# Substitutions at a nanobody interface with TnpV

Target, TnpV protein from Agathobacter rectalis: MRELMDKGQVMTTEELKVIKMPKEEAMAYLEVEEPIKSMTRETIIEKTGLYGRRMMDYLEENQRDKMVFRMSRGLLLPEVEKRVKEAKDLMISLEKKYLKEHLNSQMDYLTTVKIRNQARMTAEEIAMNQIIYQPL

Starting nanobody: QVQLVESGGGLVRPGGSLRLSCAASGSDFDYYLMGWYRQAPGKQRELVARISSAGYTNYADSVKGRFTISRDNAKNAVYLQMNSLKPEDTAVYYCNAELYAGGYKSYWGQGTQVTVSS

Predicted structure:
């Protein structure tokens, strides 16, 4: 036991189980170490996709110090996740509204494709500016 | 073009409540980011609350938990419910409509006075 600590840092989770540590103590130890390690820019982008990347890029250009502070405190990922979800929901709502206002049953196929593409582009522009490209 | 008219301001004692209304005229209300801003004498205009086209909200820290923004797209209306009012909430309150779609558009109402005083 002392040799493992002298050679390295803390024991692994598997080594702790061999020593028969009480469950409640082991769970608290594991929980404390896990959340802090997940707050890198790359981790946030991996979890939130393209719109998370756009938000991170916007914040880096416009509010770098505030972004870095919240990221180091583990507070940024929940905000990015919330905004990305809100932006996607808004896009769905706006796209449906645009199509309801611009499509009719007498249009040819090529015209409907153009309108559907425009609906997507317009909805994305609105959602990006209303939700993603906003200060913290 | 959008025209905005605020109403519901007045004089109220500390701890009281008011409900502001903003009536919008013009097309495409459903697409606009709507907001309430306020300006006290000698101070710059500041954001109070915003509500997206689909109803997602954002608040200034000074009003969180006390103020609620809402919208009714069928009536082209936005509301600000103000509870637990404090003297520092005294200001002219402005309705704002913003849209980015092929360009930036922003419209302001004339404002409505809110006074919180003993």
């Amino acid at each position: 036991m002392r040799e493992l600590m002298d050679k390295g840092q803390v024991m692994t989770t598997e080594e702790l189980k061999v020593i028969k540590m009480p469950k409640e103590e082991a769970m608290a130890y594991l929980e404390v170490e896990e959340p802090i390690k997940s707050m890198t820019r790359e981790t946030i982008i991996e979890k939130t996709g393209l719109y998370g990347r756009r938000m991170m890029d916007y914040l880096e250009e416009n509010q770098r110090d505030k972004m870095v502070f919240r990221m180091s405190r583990g507070l940024l990922l929940p905000e990015v996740e919330k905004r990305v979800k809100e932006a996607k929901d808004l896009m769905i709502s706006l796209e449906k509204k645009y199509l309801k206002e611009h499509l009719n049953s007498q249009m040819d196929y090529l015209t409907t494709v153009k309108i559907r593409n425009q609906a997507r582009m317009t909805a994305e522009e609105i959602a990006m500016n209303q939700i993603i490209y906003q200060p913290l | 073009q959008v025209q905005l008219v605020e109403s519901g301001g007045g004089l109220v004692r500390p701890g009281g409540s008011l409900r502001l209304s903003c009536a919008a005229s013009g097309s495409d209300f459903d697409y606009y980011l709507m907001g309430w801003y306020r300006q006290a004498p000698g101070k710059q205009r500041e954001l109070v609350a915003r509500i997206s086209s689909a109803g997602y909200t954002n608040y200034a820290d000074s009003v969180k938990g006390r103020f609620t923004i809402s919208r009714d797209n069928a009536k082209n209306a936005v509301y600000l419910q103000m509870n637990s009012l404090k003297p520092e909430d005294t200001a002219v309150y402005y309705c704002n409509a913003e849209l980015y779609a092929g360009g930036y558009k922003s419209y302001w109402g004339q404002g409505t006075q809110v006074t919180v005083s003993s």

The site was mostly helical. The binder's CDR1 lay against target Leu94, Lys97 and Glu101, CDR2 reached from Glu86 to Gln130 and the loop residue Gln134, and CDR3 covered Glu125 to Asn129. Numbering is sequential along each chain, not by an antibody scheme.

All structures and binding effects were computed rather than measured. Each mutant was built on the best design so far, called the template.

## Polar contacts and the Ile126 patch

The first mutant combined D30W and R50L. Binder Asp30 had formed a salt bridge with target Lys97, and binder Arg50 a hydrogen bond with target Gln134. Scoring the pair suggested far poorer binding, and no reliable pose emerged. Neither replacement could reproduce the old polar contact, a plausible cause, but their effects were not separated.

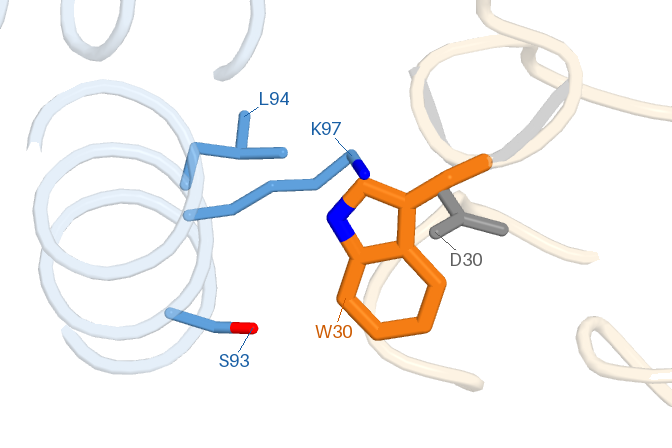
D30W overlaid on the template pose near target Ser93, Leu94 and Lys97, with the old side chain gray, the new one orange and target residues blue. Each close-up shows one of several predicted models, with close polar atoms joined by dashes; the text counts only contacts that most of the models share.

A101N altered a CDR3 alanine that rested on target Ile126. For this mutant, the model expected binding to hold, and the template was kept. Asn101 only grazed target Thr122 and Glu125, apparently trading one modest contact for another.

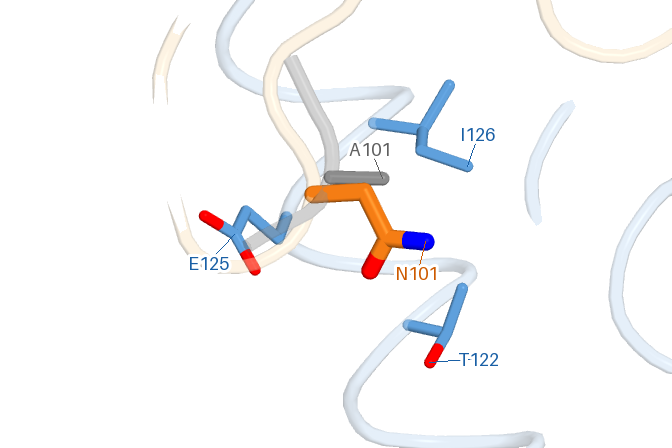
A101N beside target Thr122, Glu125 and Ile126.

Y31E removed a tyrosine that packed against target Leu94, Lys97 and Ile126 and hydrogen-bonded to Glu101 and, through a backbone contact, Gln130. According to the prediction, the mutant bound about as well as the template, which stayed in place. Glu31 made no persistent contact and the binder adopted a different pose, so the tie did not show that the original pose could spare the ring.

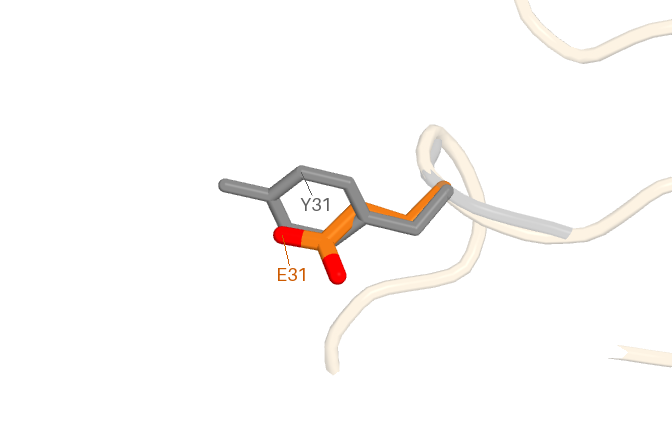
Y31E with the old binder overlaid on the new pose, and no target residue close enough to draw.

A101R put a long, positive side chain in place of the alanine on target Ile126. The resulting binder was predicted to be about as tight as the template and was not retained. Arg101 lay against target Thr122, suggesting room for a larger residue but little reward.

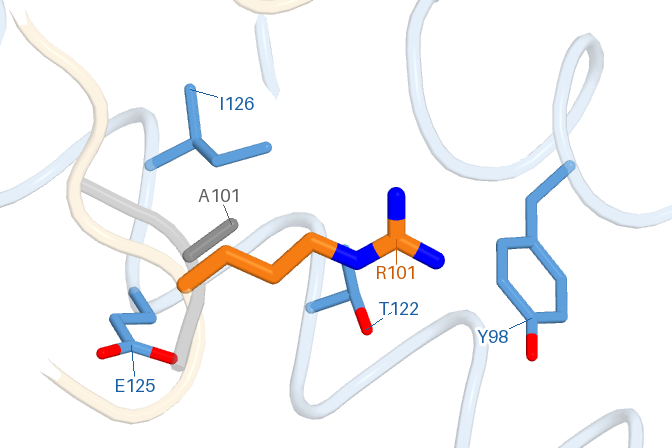
A101R with target Tyr98, Thr122, Glu125 and Ile126.

## CDR1 and CDR2 side chains

Y31K and R50E together replaced the ring on target Leu94, Lys97 and Ile126 and the hydrogen-bond donor to Gln134. Relative to the template, predicted affinity was greatly lowered, and the binder could not be placed with confidence. Lys31 may have been repelled by target Lys97, and Glu50 could not donate a hydrogen bond; either might have been responsible.

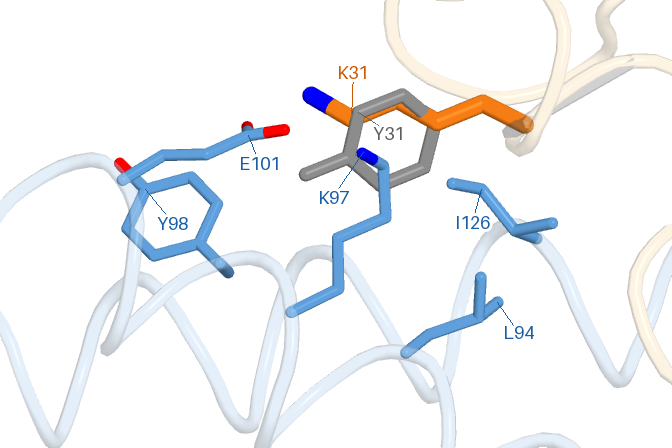
Y31K overlaid on the template pose among target Leu94, Lys97, Tyr98, Glu101 and Ile126.

Y31R and Y56K exchanged that same ring and a CDR2 tyrosine that packed on target Glu86 and Asp89, hydrogen-bonding to the latter. Against the template, the mutant lost heavily on predicted affinity and had no dependable pose. Both new residues were positive and had acidic target residues nearby, but this apparently did not compensate for losing two aromatic surfaces at once.

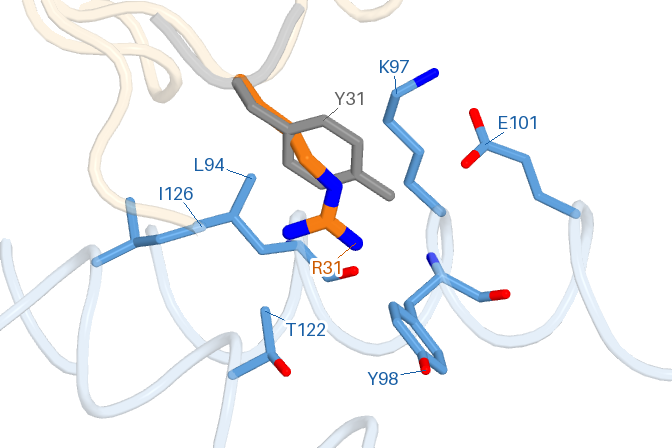
Y31R overlaid on the template pose near target Leu94, Lys97, Tyr98, Glu101 and Ile126.

L33Q and Y56G changed a leucine lying on target Gln130 and the tyrosine on Glu86 and Asp89. Scoring this mutant suggested essentially unchanged binding, so the template stood. Gln33 still packed on Gln130, while Gly56 had no lasting contact. The ring at position 56 therefore seemed dispensable here, unless Gln33 offset its loss.

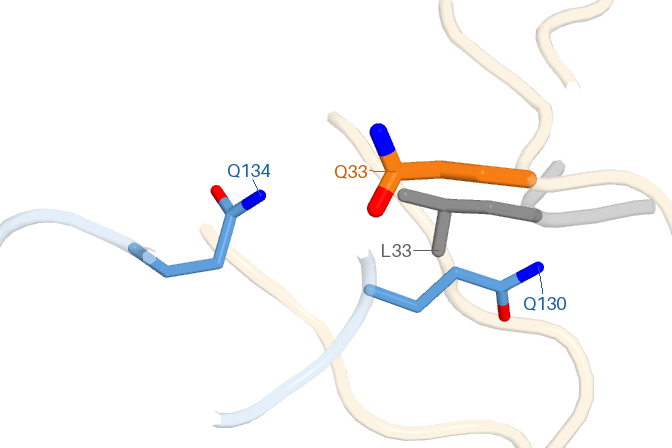
L33Q next to target Gln130 and Gln134.

L33S and A101L altered the binder's contacts with target Gln130 and Ile126, respectively. The model expected binding to stay level, and neither substitution was kept. Ser33 remained against Gln130 and Leu101 covered both Thr122 and Ile126, but binder Arg50 lost its hydrogen bond to Gln134. Gains and losses may have cancelled.

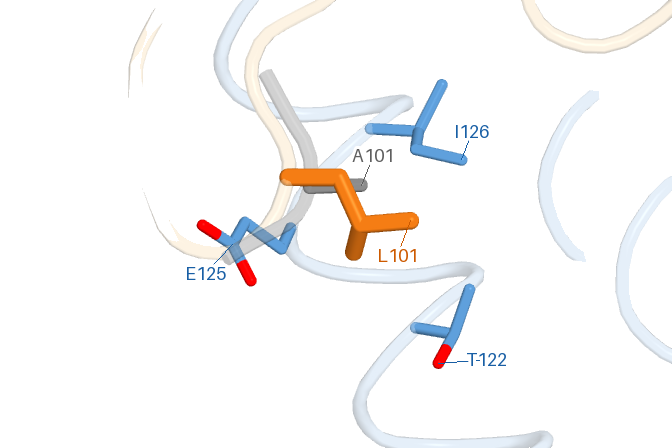
A101L against target Thr122, Glu125 and Ile126.

## The surface around Asn129 and Gln130

Y100P replaced a CDR3 tyrosine that packed on target Asn129. According to the prediction, this mutant bound far worse than the template, and its placement was uncertain. Proline restricts the backbone and lacks an amide hydrogen, so it may have distorted the loop as well as removing the ring.

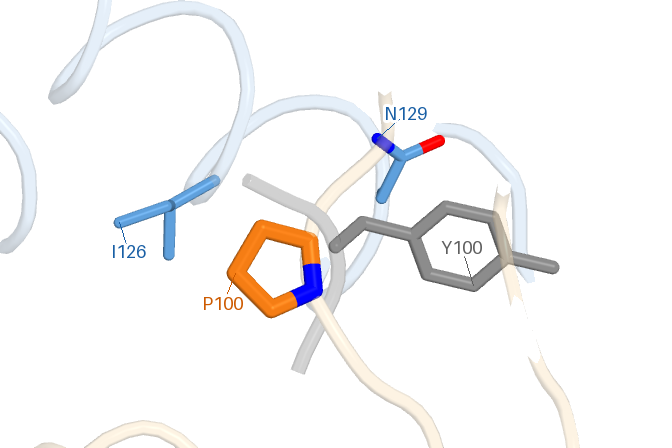
Y100P near target Ile126 and Asn129.

Y56H and Y100R replaced the tyrosines on target Glu86 and Asp89 and on Asn129. The resulting binder was predicted to be tighter and became the template. His56 hydrogen-bonded to Glu86 and packed on Glu86 and Ile131, while Arg100 kept the Asn129 contact. Arginine's positive charge may have suited a helix bearing Glu125, although this mutant could not apportion the gain.

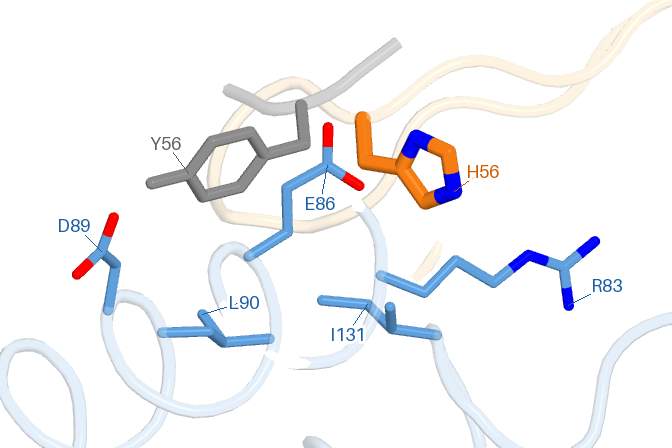
Y56H among target Arg83, Glu86, Asp89, Leu90 and Ile131.

L33T introduced a β-branched residue where leucine had touched target Gln130. Relative to the new template, predicted affinity fell sharply, with no credible pose. Glutamine and serine had been tolerated in earlier double mutants, so polarity alone was an unlikely cause. Branching near the backbone or the changed template may have mattered, but the contacts did not settle this.

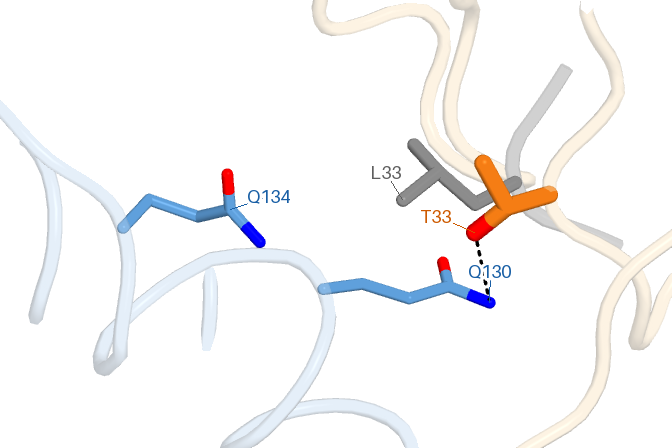
L33T beside target Gln130 and Gln134.

## The Gln134 loop and the flanking helices

R50N shortened the binder side chain that hydrogen-bonded to target Gln134. Against the template, the mutant won on predicted affinity and was carried forward. Asn50 preserved the bond, and framework Asp61 gained a salt bridge with target Lys66, although binder Lys64 came close to the like charges of Lys66 and Arg70. The compact, neutral amide may have let the framework settle nearer the target.

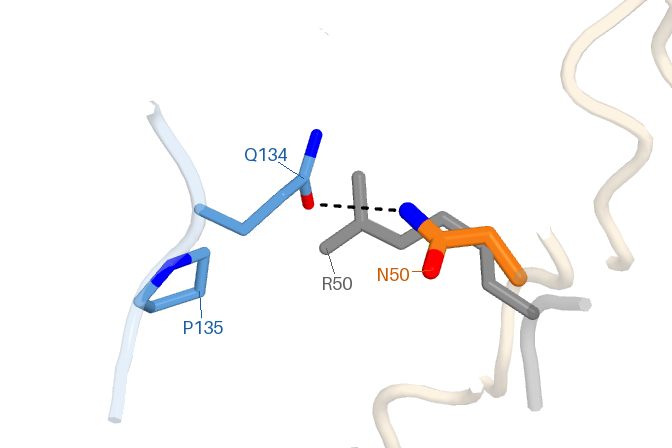
R50N with target Gln134 and Pro135.

N50D converted that amide partner of target Gln134 into a carboxylate of similar size. Scoring it suggested far poorer binding, and Asn50 was retained. Asp50 held no stable contact, binder His56 lost its Glu86 hydrogen bond and Ile131 packing, and the Asp61 salt bridge disappeared. New contacts from binder Ser53 to Leu90 and Arg100 to Asn129 did not compensate. Position 50 probably needed a hydrogen-bond donor, consistent with the poor predictions for the double mutants containing leucine or glutamate there.

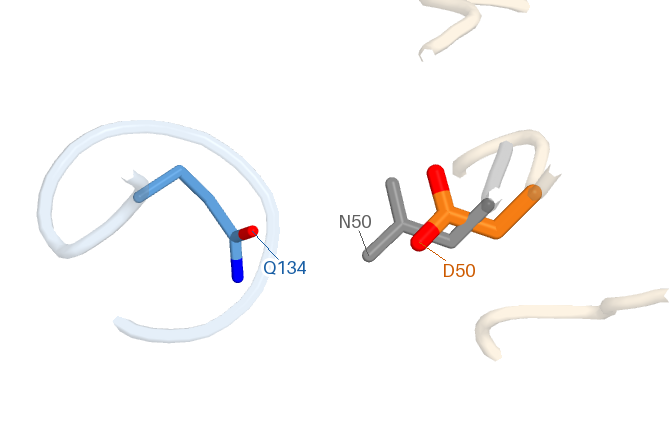
N50D near target Gln134.

L99D placed a charge where a CDR3 leucine had packed on target Ile126. The model expected binding to fall steeply and found no convincing pose, so the template was unchanged. Burying a carboxylate against a hydrophobic side chain, close to target Glu125, was probably costly.

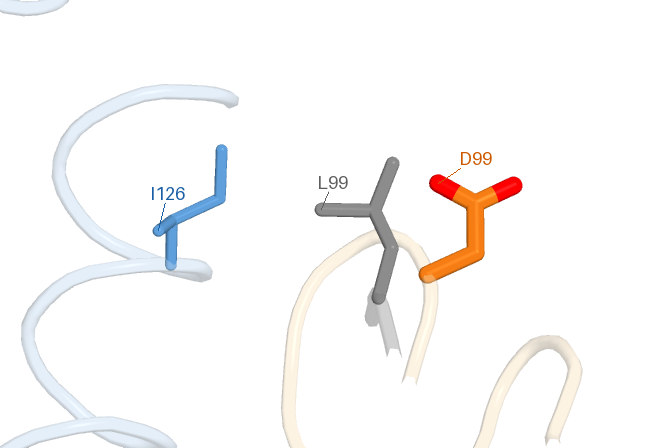
L99D beside target Ile126.

H56Y restored tyrosine where histidine had hydrogen-bonded to target Glu86 and packed on Glu86 and Ile131. According to the prediction, this mutant bound better than the template and replaced it. Tyr56 kept both packing contacts without the hydrogen bond. Binder Asn58 gained a hydrogen bond to the Pro135 backbone and Asp61 a salt bridge with Arg70. Like-charge approaches of binder Asp28 to Glu101 and Lys64 to Lys66 disappeared, as did Ala54 packing on Leu90. The larger ring may have improved seating in this background, which hinted that Arg100 had supplied the earlier joint gain.

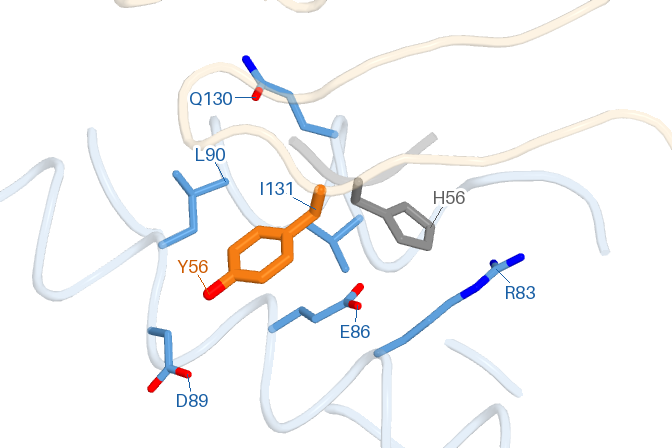
H56Y among target Arg83, Glu86, Asp89, Leu90, Gln130 and Ile131.

## Features favored by TnpV

The best design overall was: QVQLVESGGGLVRPGGSLRLSCAASGSDFDYYLMGWYRQAPGKQRELVANISSAGYTNYADSVKGRFTISRDNAKNAVYLQMNSLKPEDTAVYYCNAELRAGGYKSYWGQGTQVTVSS

It differed from the start only by R50N and Y100R, had a confidently modelled interface, and was predicted to bind far better.

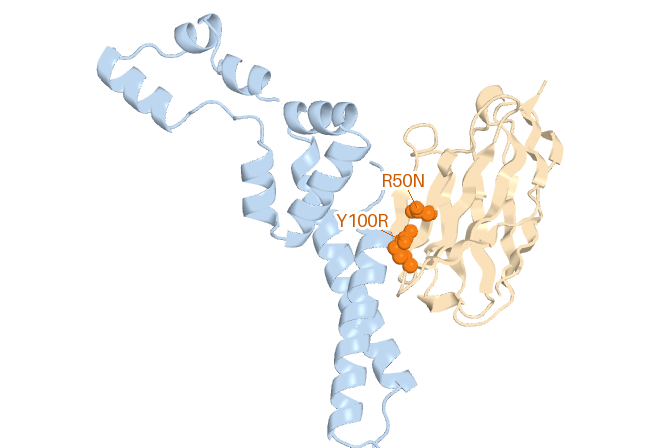
The final complex, with the target pale blue, the binder pale orange and side chains that differ from the start as orange spheres.

The predictions favored a compact, neutral hydrogen-bond donor at binder position 50 for target Gln134, and a hydrophobic residue at 99 for Ile126. They also supported arginine at 100 against Glu125 and Asn129, although it was never tested alone, and tyrosine over histidine at 56 against Glu86 and Ile131.

In the favored pose, binder Tyr31 covered Leu94, Lys97 and Glu101, while Leu33, Ser52 and Ser53 met Gln130. Binder Asp30 paired with Lys97, and Asp61 with Lys66 and Arg70. Position 101 accepted varied side chains without predicted benefit.

The predictions argued against aspartate at 50 or 99, proline at 100 and threonine at 33. Positive residues at 31, tryptophan at 30, leucine or glutamate at 50 and lysine at 56 were also suspect, but appeared only in double mutants.